Student: The target is methylated-DNA--protein-cysteine methyltransferase from Oscillospiraceae: MEFHQKIYELVRRIPYGKVSSYGQLAVLAGRPGAARAVGHAMRVCRDPSIPCHRVVHQDGSTTASFDAIERHTQQRLLEAEGVLFSSDHKVIMSQFQWRPEIS

The starting binder is a nanobody: EVQLQASGGGLVQAGGSLRLSCAASGRTSRLGDTAWFRQAPGKEREFVTAINLRDGSTSYTDSVKGRFTISRDNAKNTVYLEMNSLKPEDTAVYYCATTIVAAGEYPPNEKLYLYWGQGTQVTVSS

Computed backbone of the complex, before any changes:
């Protein structure tokens, strides 16, 4: 399975109202140093059915690919799912970061 | 940017039919979902129906199931709402709205929809 396809399958598993980070997805994909490659996969995604808006930076800040459309676009999409943001426009990661099952 | 033009509203007697159109222009290749909302005087805007532009799946609020049909023509970047068996309580301004993601849950939060048409008035007389 190609790396981009593995990342997209992981992104599809992020529940509604939760987020993941580039680093978390790299770890889940078995390549813990590959956060930049995860970022590239997010930037080239063209399929609106893949919830790429649920992927943020480790500190909860939004990504440039959504904010280039219009300022705060990713925040608006995540707030529509019930995700809360701090006053400095970062996801409250302690509450909203996805914690996948380890079984 | 995306612009939406809603059209097809009008005055119709109860039991009648109307077809609304929502034409999208601009950067339409990333659009993932289009919905119709409506707002009657003195009431909050409410979800009516949505269509996933990628796979064609649809959803409807209970009060319109069996009477309204949403459809798409991706070649024309247009979404249609066929409204049959209209009732006076269907009277409202109808808004189409679209976004760059799949809705995820229904009824969707209005904030999910990034681009909105100007609305078209539907009036159903008894």
């Amino acid at each position: 399975m190609e790396f981009h396809q593995k990342i997209y399958e992981l992104v599809r598993r992020i529940p509604y109202g939760k987020v993941s980070s580039y680093g978390q997805l790299a770890v889940l994909a078995g390549r813990p140093g590959a956060a930049r490659a995860v970022g590239h996969a997010m930037r080239v995604c063209r399929d609106p059915s893949i919830p790429c808006h649920r992927v943020v930076h480790q500190d909860g800040s939004t990504t440039a690919s959504f904010d280039a459309i219009e300022r705060h676009t990713q925040q608006r999409l995540l707030e529509a799912e019930g995700v809360l943001f701090s006053s400095d426009h970062k996801v409250i990661m302690s509450q909203f970061q996805w914690r996948p099952e380890i079984s | 940017e995306v612009q939406l033009q809603a059209s097809g509203g009008g005055l119709v007697q109860a039991g009648g039919s109307l077809r609304l159109s929502c034409a999208a222009s601009g950067r339409t290749s990333r659009l993932g979902d289009t919905a119709w909302f409506r707002q009657a005087p003195g009431k909050e805007r409410e979800f009516v129906t949505a269509i996933n532009l990628r796979d064609g799946s649809t959803s409807y609020t209970d009060s319109v199931k069996g009477r309204f049909t949403i459809s798409r023509d991706n070649a024309k970047n247009t979404v249609y709402l066929e409204m049959n068996s209209l009732k006076p309580e269907d009277t409202a301004v109808y808004y189409c709205a679209t976004t760059i993601v799949a809705a995820g849950e229904y009824p969707p939060n209005e904030k999910l929809y990034l681009y909105w048409g100007q609305g078209t008035q539907v009036t159903v007389s008894s």

How does it sit?

Tutor: All structures and binding effects here are computed, not measured. Numbering is sequential along each chain, not an antibody scheme. The binder's CDR3 loop dominates: Ile100, Val101 and Leu114 gather around target Leu77, while Asn109, Lys111 and Leu112 meet Ala80 on the same helix. In the target's loops, Pro48 forms a backbone hydrogen bond with binder Ala102, and Tyr16 lies against binder Glu105.

Student: What about p.Arg54Asn + p.Ala102Phe? Binder Arg54, in CDR2, grazes target Arg46, Asp47 and Pro48, and Ala102 makes that backbone bond.

Tutor: The variant ranks worse. Asn54 brushes target Ser49, and Phe102 rests against it without the Pro48 bond. That loss may matter, though either edit could be responsible.

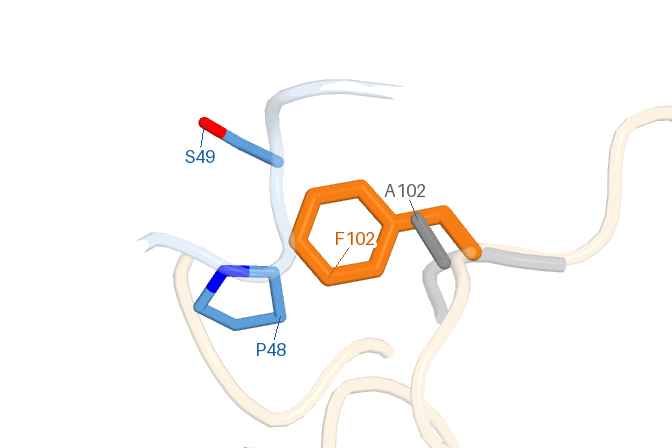
Binder p.Ala102Phe beside target Pro48 and Ser49, with the old side chain gray, the new one orange and target residues blue. Throughout, dashed lines are the polar contacts of just the one model drawn; a bond that most other predictions lack is treated as absent in the text.

Student: And p.Leu31Tyr + p.Glu105Lys? Leu31, in CDR1, skims target Pro48, and Glu105 meets target Tyr16.

Tutor: The modelled interface deteriorates sharply. No reliable pose emerges, so contacts cannot explain why.

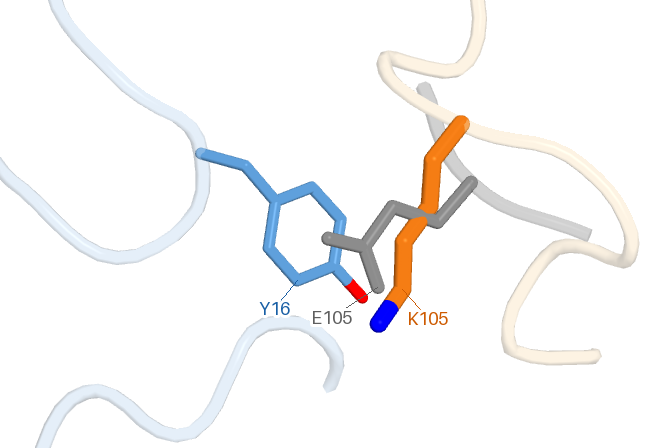
Binder p.Glu105Lys beside target Tyr16.

Student: What does p.Ala102Pro do, at the backbone bond to target Pro48?

Tutor: It is predicted to be strongly deleterious, leaving the placement uncertain. Proline has no amide hydrogen to donate, which probably rules out that bond.

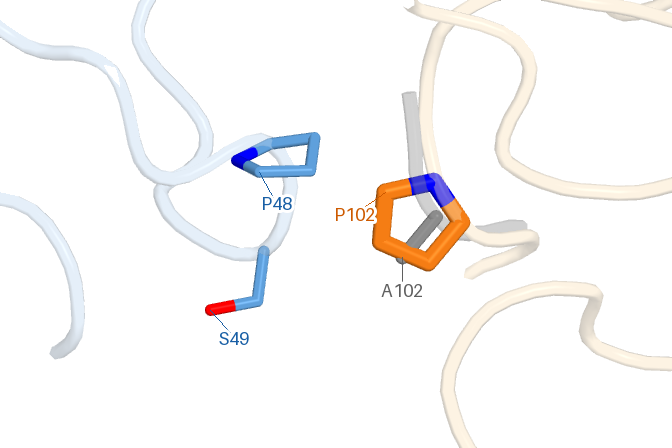
Binder p.Ala102Pro with target Pro48 and Ser49.

Student: How about p.Gly104Pro + p.Leu112Ile in CDR3? Gly104 grazes target Tyr16, and Leu112 rests on target Ala80.

Tutor: This ranks worse. Pro104 presses against Tyr16 while binder Glu105 loses it, and Ile112 only skims target Leu77 and Ala80. A stiffer loop or looser helix packing could be the cause.

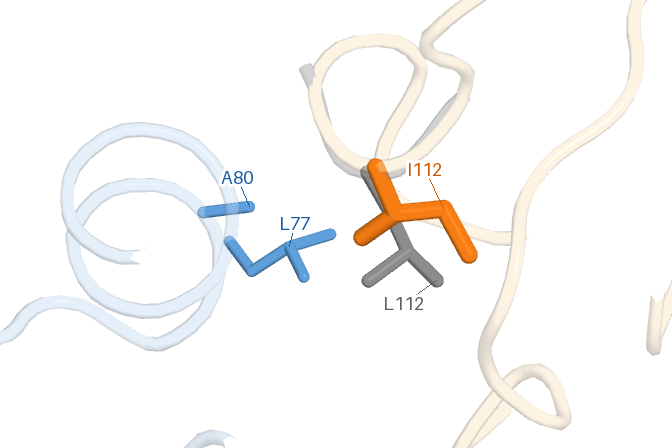
Binder p.Leu112Ile near target Leu77 and Ala80.

Student: Gly32, in CDR1, just reaches target Pro48. What happens with p.Gly32Ala?

Tutor: The modelled interface deteriorates. Ala32 sits against Pro48, but binder Ala102 loses its backbone bond and Leu112 leaves target Ala80. Even a methyl group seems to disturb CDR3's seating.

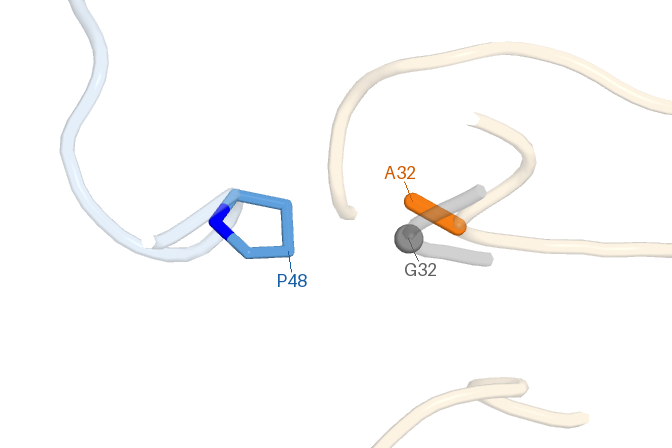
Binder p.Gly32Ala beside target Pro48.

Student: And p.Ser29Tyr + p.Arg54Ser? Ser29, in CDR1, has no stable contact, and binder Arg54 skirts target Arg46 through Pro48.

Tutor: The pair ranks better and becomes the current lead. Tyr29 brushes target Arg46, Ser54 brushes Asp47 through Ser49, and binder Lys111 leaves target Ala80. Removing positive charge near Arg46 may help, but neither edit is isolated.

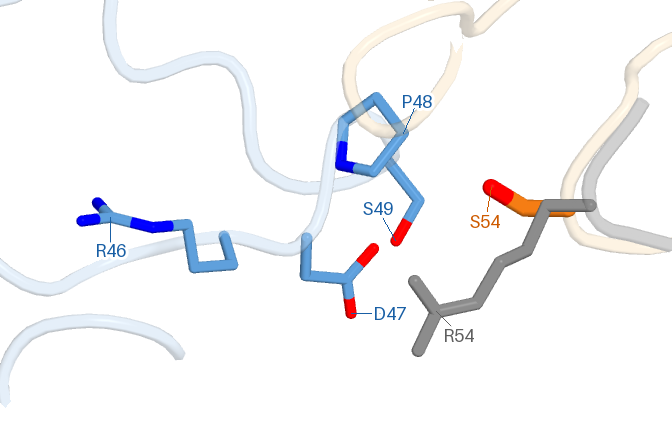
Binder p.Arg54Ser with target Arg46, Asp47, Pro48 and Ser49.

Student: What about p.Gly32Ala on this lead, where Gly32 still grazes target Pro48?

Tutor: It ranks far worse. Alanine again meets Pro48, suggesting that closer contact cannot replace glycine's small size or backbone freedom.

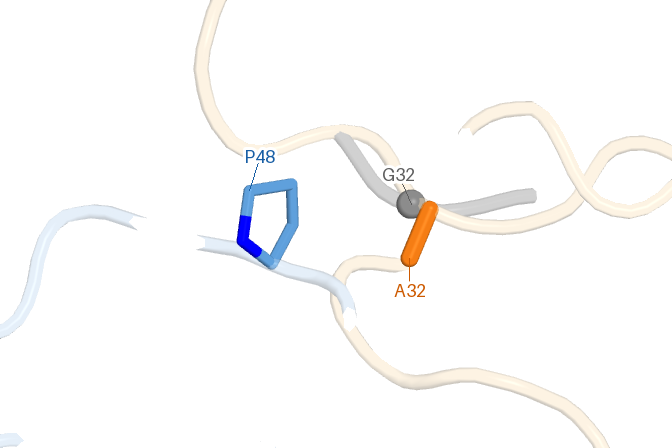
Binder p.Gly32Ala with target Pro48.

Student: Consider p.Ser54Tyr + p.Thr99His. Ser54 lightly touches target Asp47 through Ser49, and Thr99, in CDR3, just reaches target Leu77.

Tutor: The combination is predicted to be highly deleterious, with no dependable pose. Either larger side chain might crowd the interface.

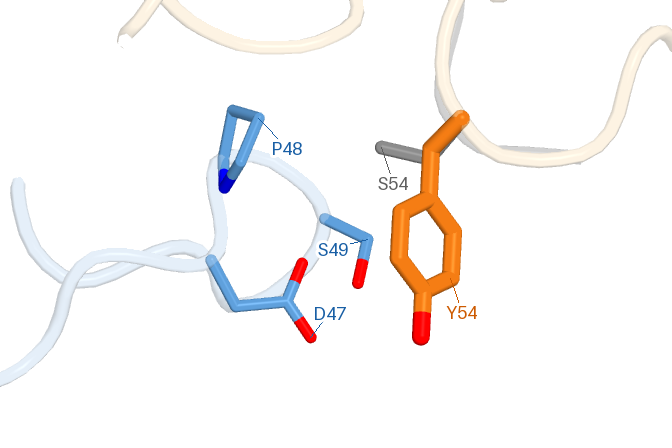
Binder p.Ser54Tyr, overlaid on the earlier pose, with target Asp47, Pro48 and Ser49.

Student: What of p.Leu31Phe + p.Tyr115Trp? Leu31 skims target Pro48, and Tyr115, in CDR3, skims target Ile69.

Tutor: The modelled interface improves, and both edits join the current lead. Phe31 still only grazes Pro48, but Trp115 and binder Tyr29 settle against Ile69. Binder Arg30 now lies along target Arg46 and hydrogen-bonds to its backbone. Covering hydrophobic Ile69 plausibly helps, though credit belongs to the pair.

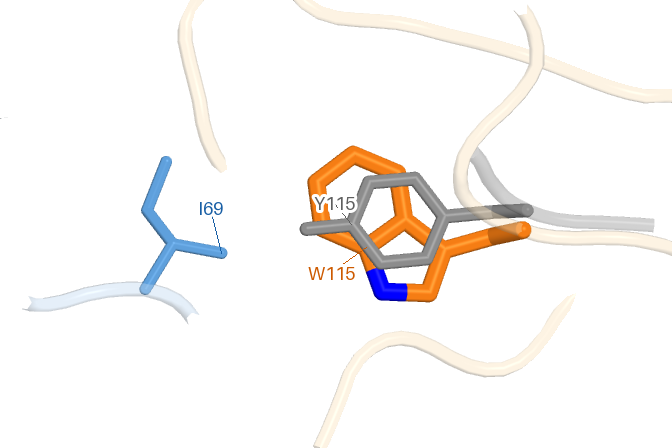
Binder p.Tyr115Trp beside target Ile69.

Student: And p.Ser54Trp + p.Ile100Trp? Ser54 borders the target's Pro48 loop, and Ile100 nestles against target Phe66 and Leu77.

Tutor: That variant ranks far worse, and the pose shifts. Trp54 covers target Arg46 through Pro48, while Trp100 moves to Ile69, which binder Tyr29 loses. Despite new hydrogen bonds elsewhere, the rings seem too bulky for the original fit.

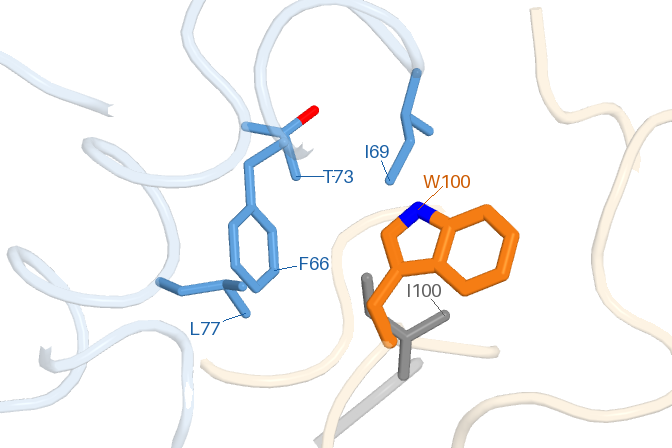
Binder p.Ile100Trp with target Phe66, Ile69, Thr73 and Leu77.

Student: How does p.Tyr29Met + p.Gly32Phe fare? Tyr29 leans on target Ile69, and Gly32 grazes target Pro48.

Tutor: The modelled interface deteriorates greatly. Met29 finds no lasting contact, Phe32 presses on target Pro48 and Ser49, and binder Arg30 loses its packing against target Arg46. Both lost aromatic contact and crowding could contribute.

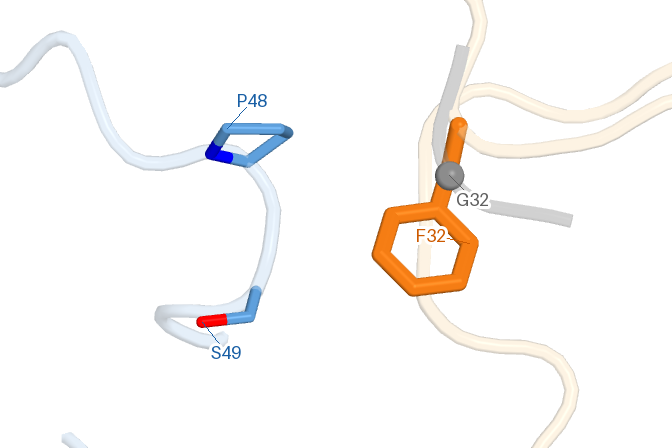
Binder p.Gly32Phe near target Pro48 and Ser49.

Student: What about p.Glu105Lys alone, where glutamate lies against target Tyr16?

Tutor: It is predicted to be beneficial and enters the current lead. Lysine keeps the Tyr16 contact, so packing alone doesn't explain the gain, though positive charge may suit the aromatic ring. Its earlier pairing may have suffered from p.Leu31Tyr, but the background differs too.

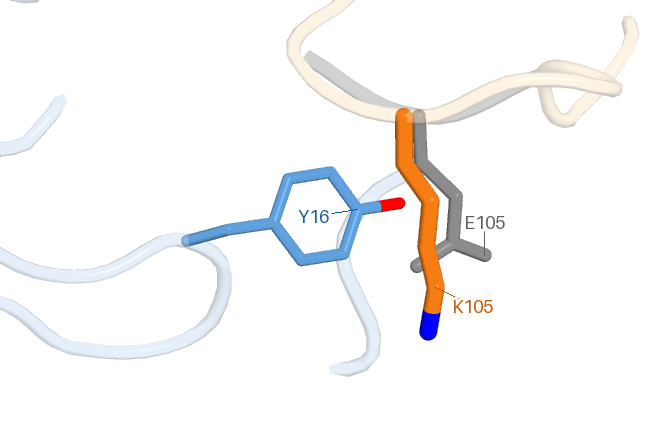
Binder p.Glu105Lys with target Tyr16.

Student: Then p.Lys105Arg + p.Lys111Asn? Lys105 meets target Tyr16. Lys111 now lies along target Arg76, Glu79 and Ala80, with a backbone hydrogen bond to Arg76 and a salt bridge to Glu79.

Tutor: It ranks far worse. Arg105 only brushes target Ser49, Asn111 keeps just Ala80, and binder Ala102 loses its bond. Neutral asparagine cannot form the salt bridge, which is probably part of the cost.

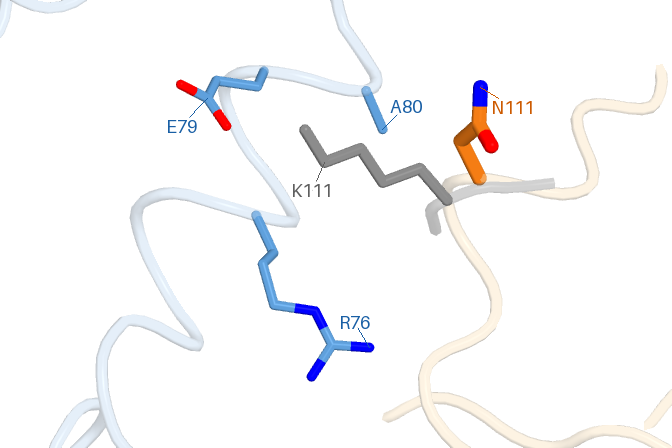
Binder p.Lys111Asn with target Arg76, Glu79 and Ala80.

Student: And p.Ala102Ile, at the backbone bond to target Pro48?

Tutor: The edit is predicted to be deleterious. Ile102 trades that bond for packing against target Pro48 and Ser49, and binder Arg30 loses its hydrogen bond too. As with phenylalanine, bulk appears to hold the backbones apart.

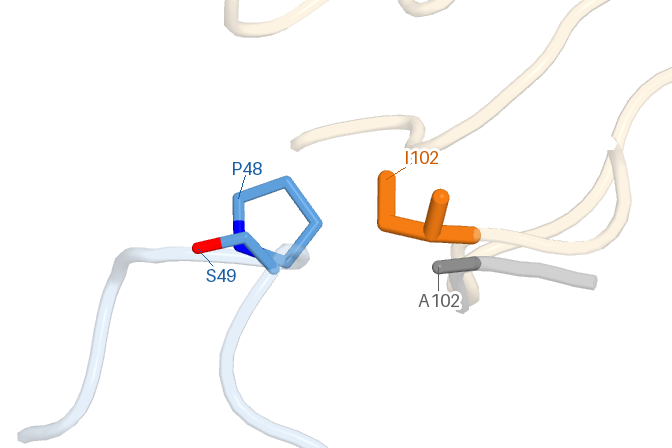
Binder p.Ala102Ile beside target Pro48 and Ser49.

Student: What comes of p.Phe31Leu + p.Tyr113Arg? Phe31 skims target Pro48, and Tyr113, in CDR3, bonds through its backbone to target Arg76.

Tutor: The modelled interface deteriorates severely, with no trustworthy placement. Arg113 might repel Arg76, but the reversion at binder position 31 could also matter.

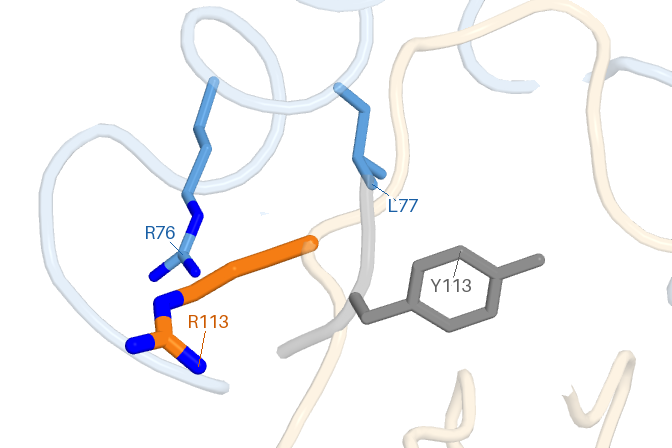
Binder p.Tyr113Arg, overlaid on the earlier pose, with target Arg76 and Leu77.

Student: How about p.Gly32Tyr + p.Lys105Gly? Gly32 borders target Pro48, and Lys105 rests on target Tyr16.

Tutor: This ranks much worse. Tyr32 lies against target Pro48 and Ser49, Gly105 holds no contact, and binder Ala102's bond disappears. Crowding and lost Tyr16 packing are both plausible causes.

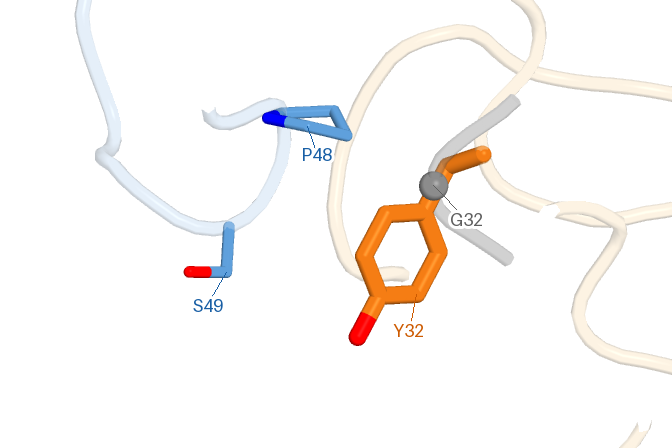
Binder p.Gly32Tyr with target Pro48 and Ser49.

Student: And p.Arg30Glu + p.Gly104Phe? Arg30 touches target Arg46 and Pro48, bonding to Arg46's backbone. Gly104 grazes the target's Tyr16 and Arg54.

Tutor: Together they are predicted to be strongly deleterious. Glu30 hardly reaches Arg46 or Pro48, Phe104 finds no steady partner, and binder Ala102 and Lys105 lose their contacts. A charge opposite to Arg46 apparently doesn't compensate, perhaps because glutamate's side chain cannot donate a hydrogen bond.

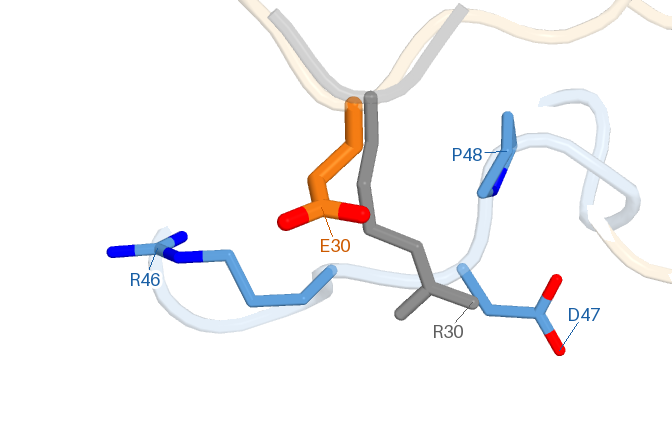
Binder p.Arg30Glu near target Arg46, Asp47 and Pro48.

Student: What about p.Ser54Asp + p.Gly104Asn? Ser54 skirts target Asp47 through Ser49, and Gly104 skirts target Tyr16 and Arg54.

Tutor: The variant ranks far worse. Asp54 sits near Asp47, suggesting repulsion, and Asn104 makes no stable contact. Binder Ile100 and Lys111 also lose packing against target Ile69 and Arg76, respectively. Losing glycine's flexibility may contribute.

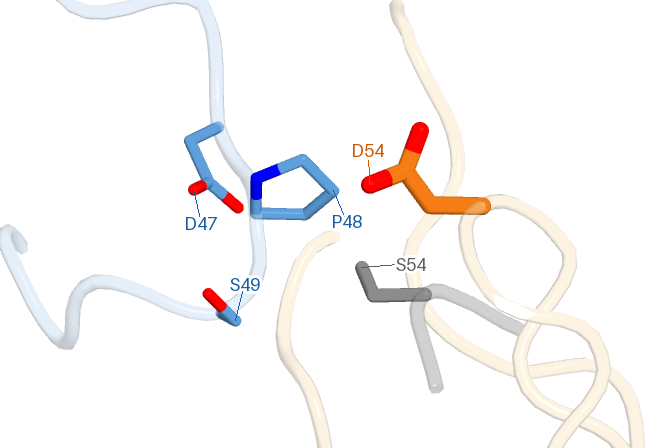
Binder p.Ser54Asp with target Asp47, Pro48 and Ser49.

Student: Which design is best overall?

Tutor: The one carrying p.Ser29Tyr + p.Leu31Phe + p.Arg54Ser + p.Glu105Lys + p.Tyr115Trp. It ranks far better than the start, with a confidently predicted interface. Its sequence is: EVQLQASGGGLVQAGGSLRLSCAASGRTYRFGDTAWFRQAPGKEREFVTAINLSDGSTSYTDSVKGRFTISRDNAKNTVYLEMNSLKPEDTAVYYCATTIVAAGKYPPNEKLYLWWGQGTQVTVSS

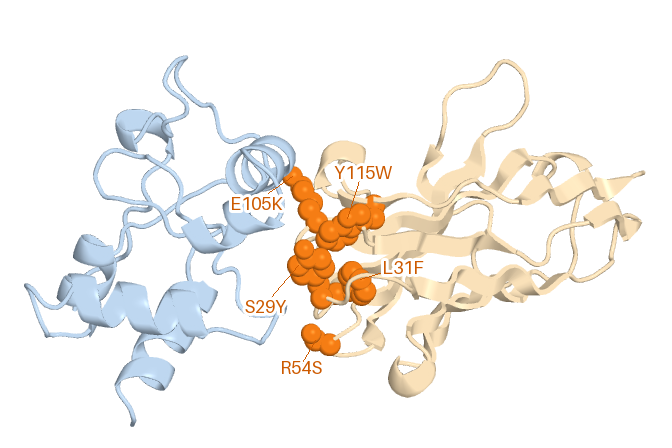
The final complex, with the target pale blue, the binder pale orange and side chains differing from the start as orange spheres.

Student: So what does this target want from a binder?

Tutor: The predictions favor hydrophobic cover for its helices: binder Ile100, Val101 and Leu114 around target Leu77, Leu112 on target Ala80, and aromatic Tyr29 and Trp115 on target Ile69. They also favor long, positive binder side chains, with Arg30 at target Arg46's backbone, Lys105 on target Tyr16 and Lys111 paired with target Glu79. The backbones of binder Lys111 and Tyr113 hold target Arg76.

Beside the target's Pro48 loop, they favor small binder residues: Gly32, Ser54, and Ala102 with its backbone bond. Single edits argue against enlarging binder positions 32 or 102, or putting proline at 102. Paired edits argue, less directly, against bulk at 54 or 100, negative charge at 30 or 54, and replacing Gly104.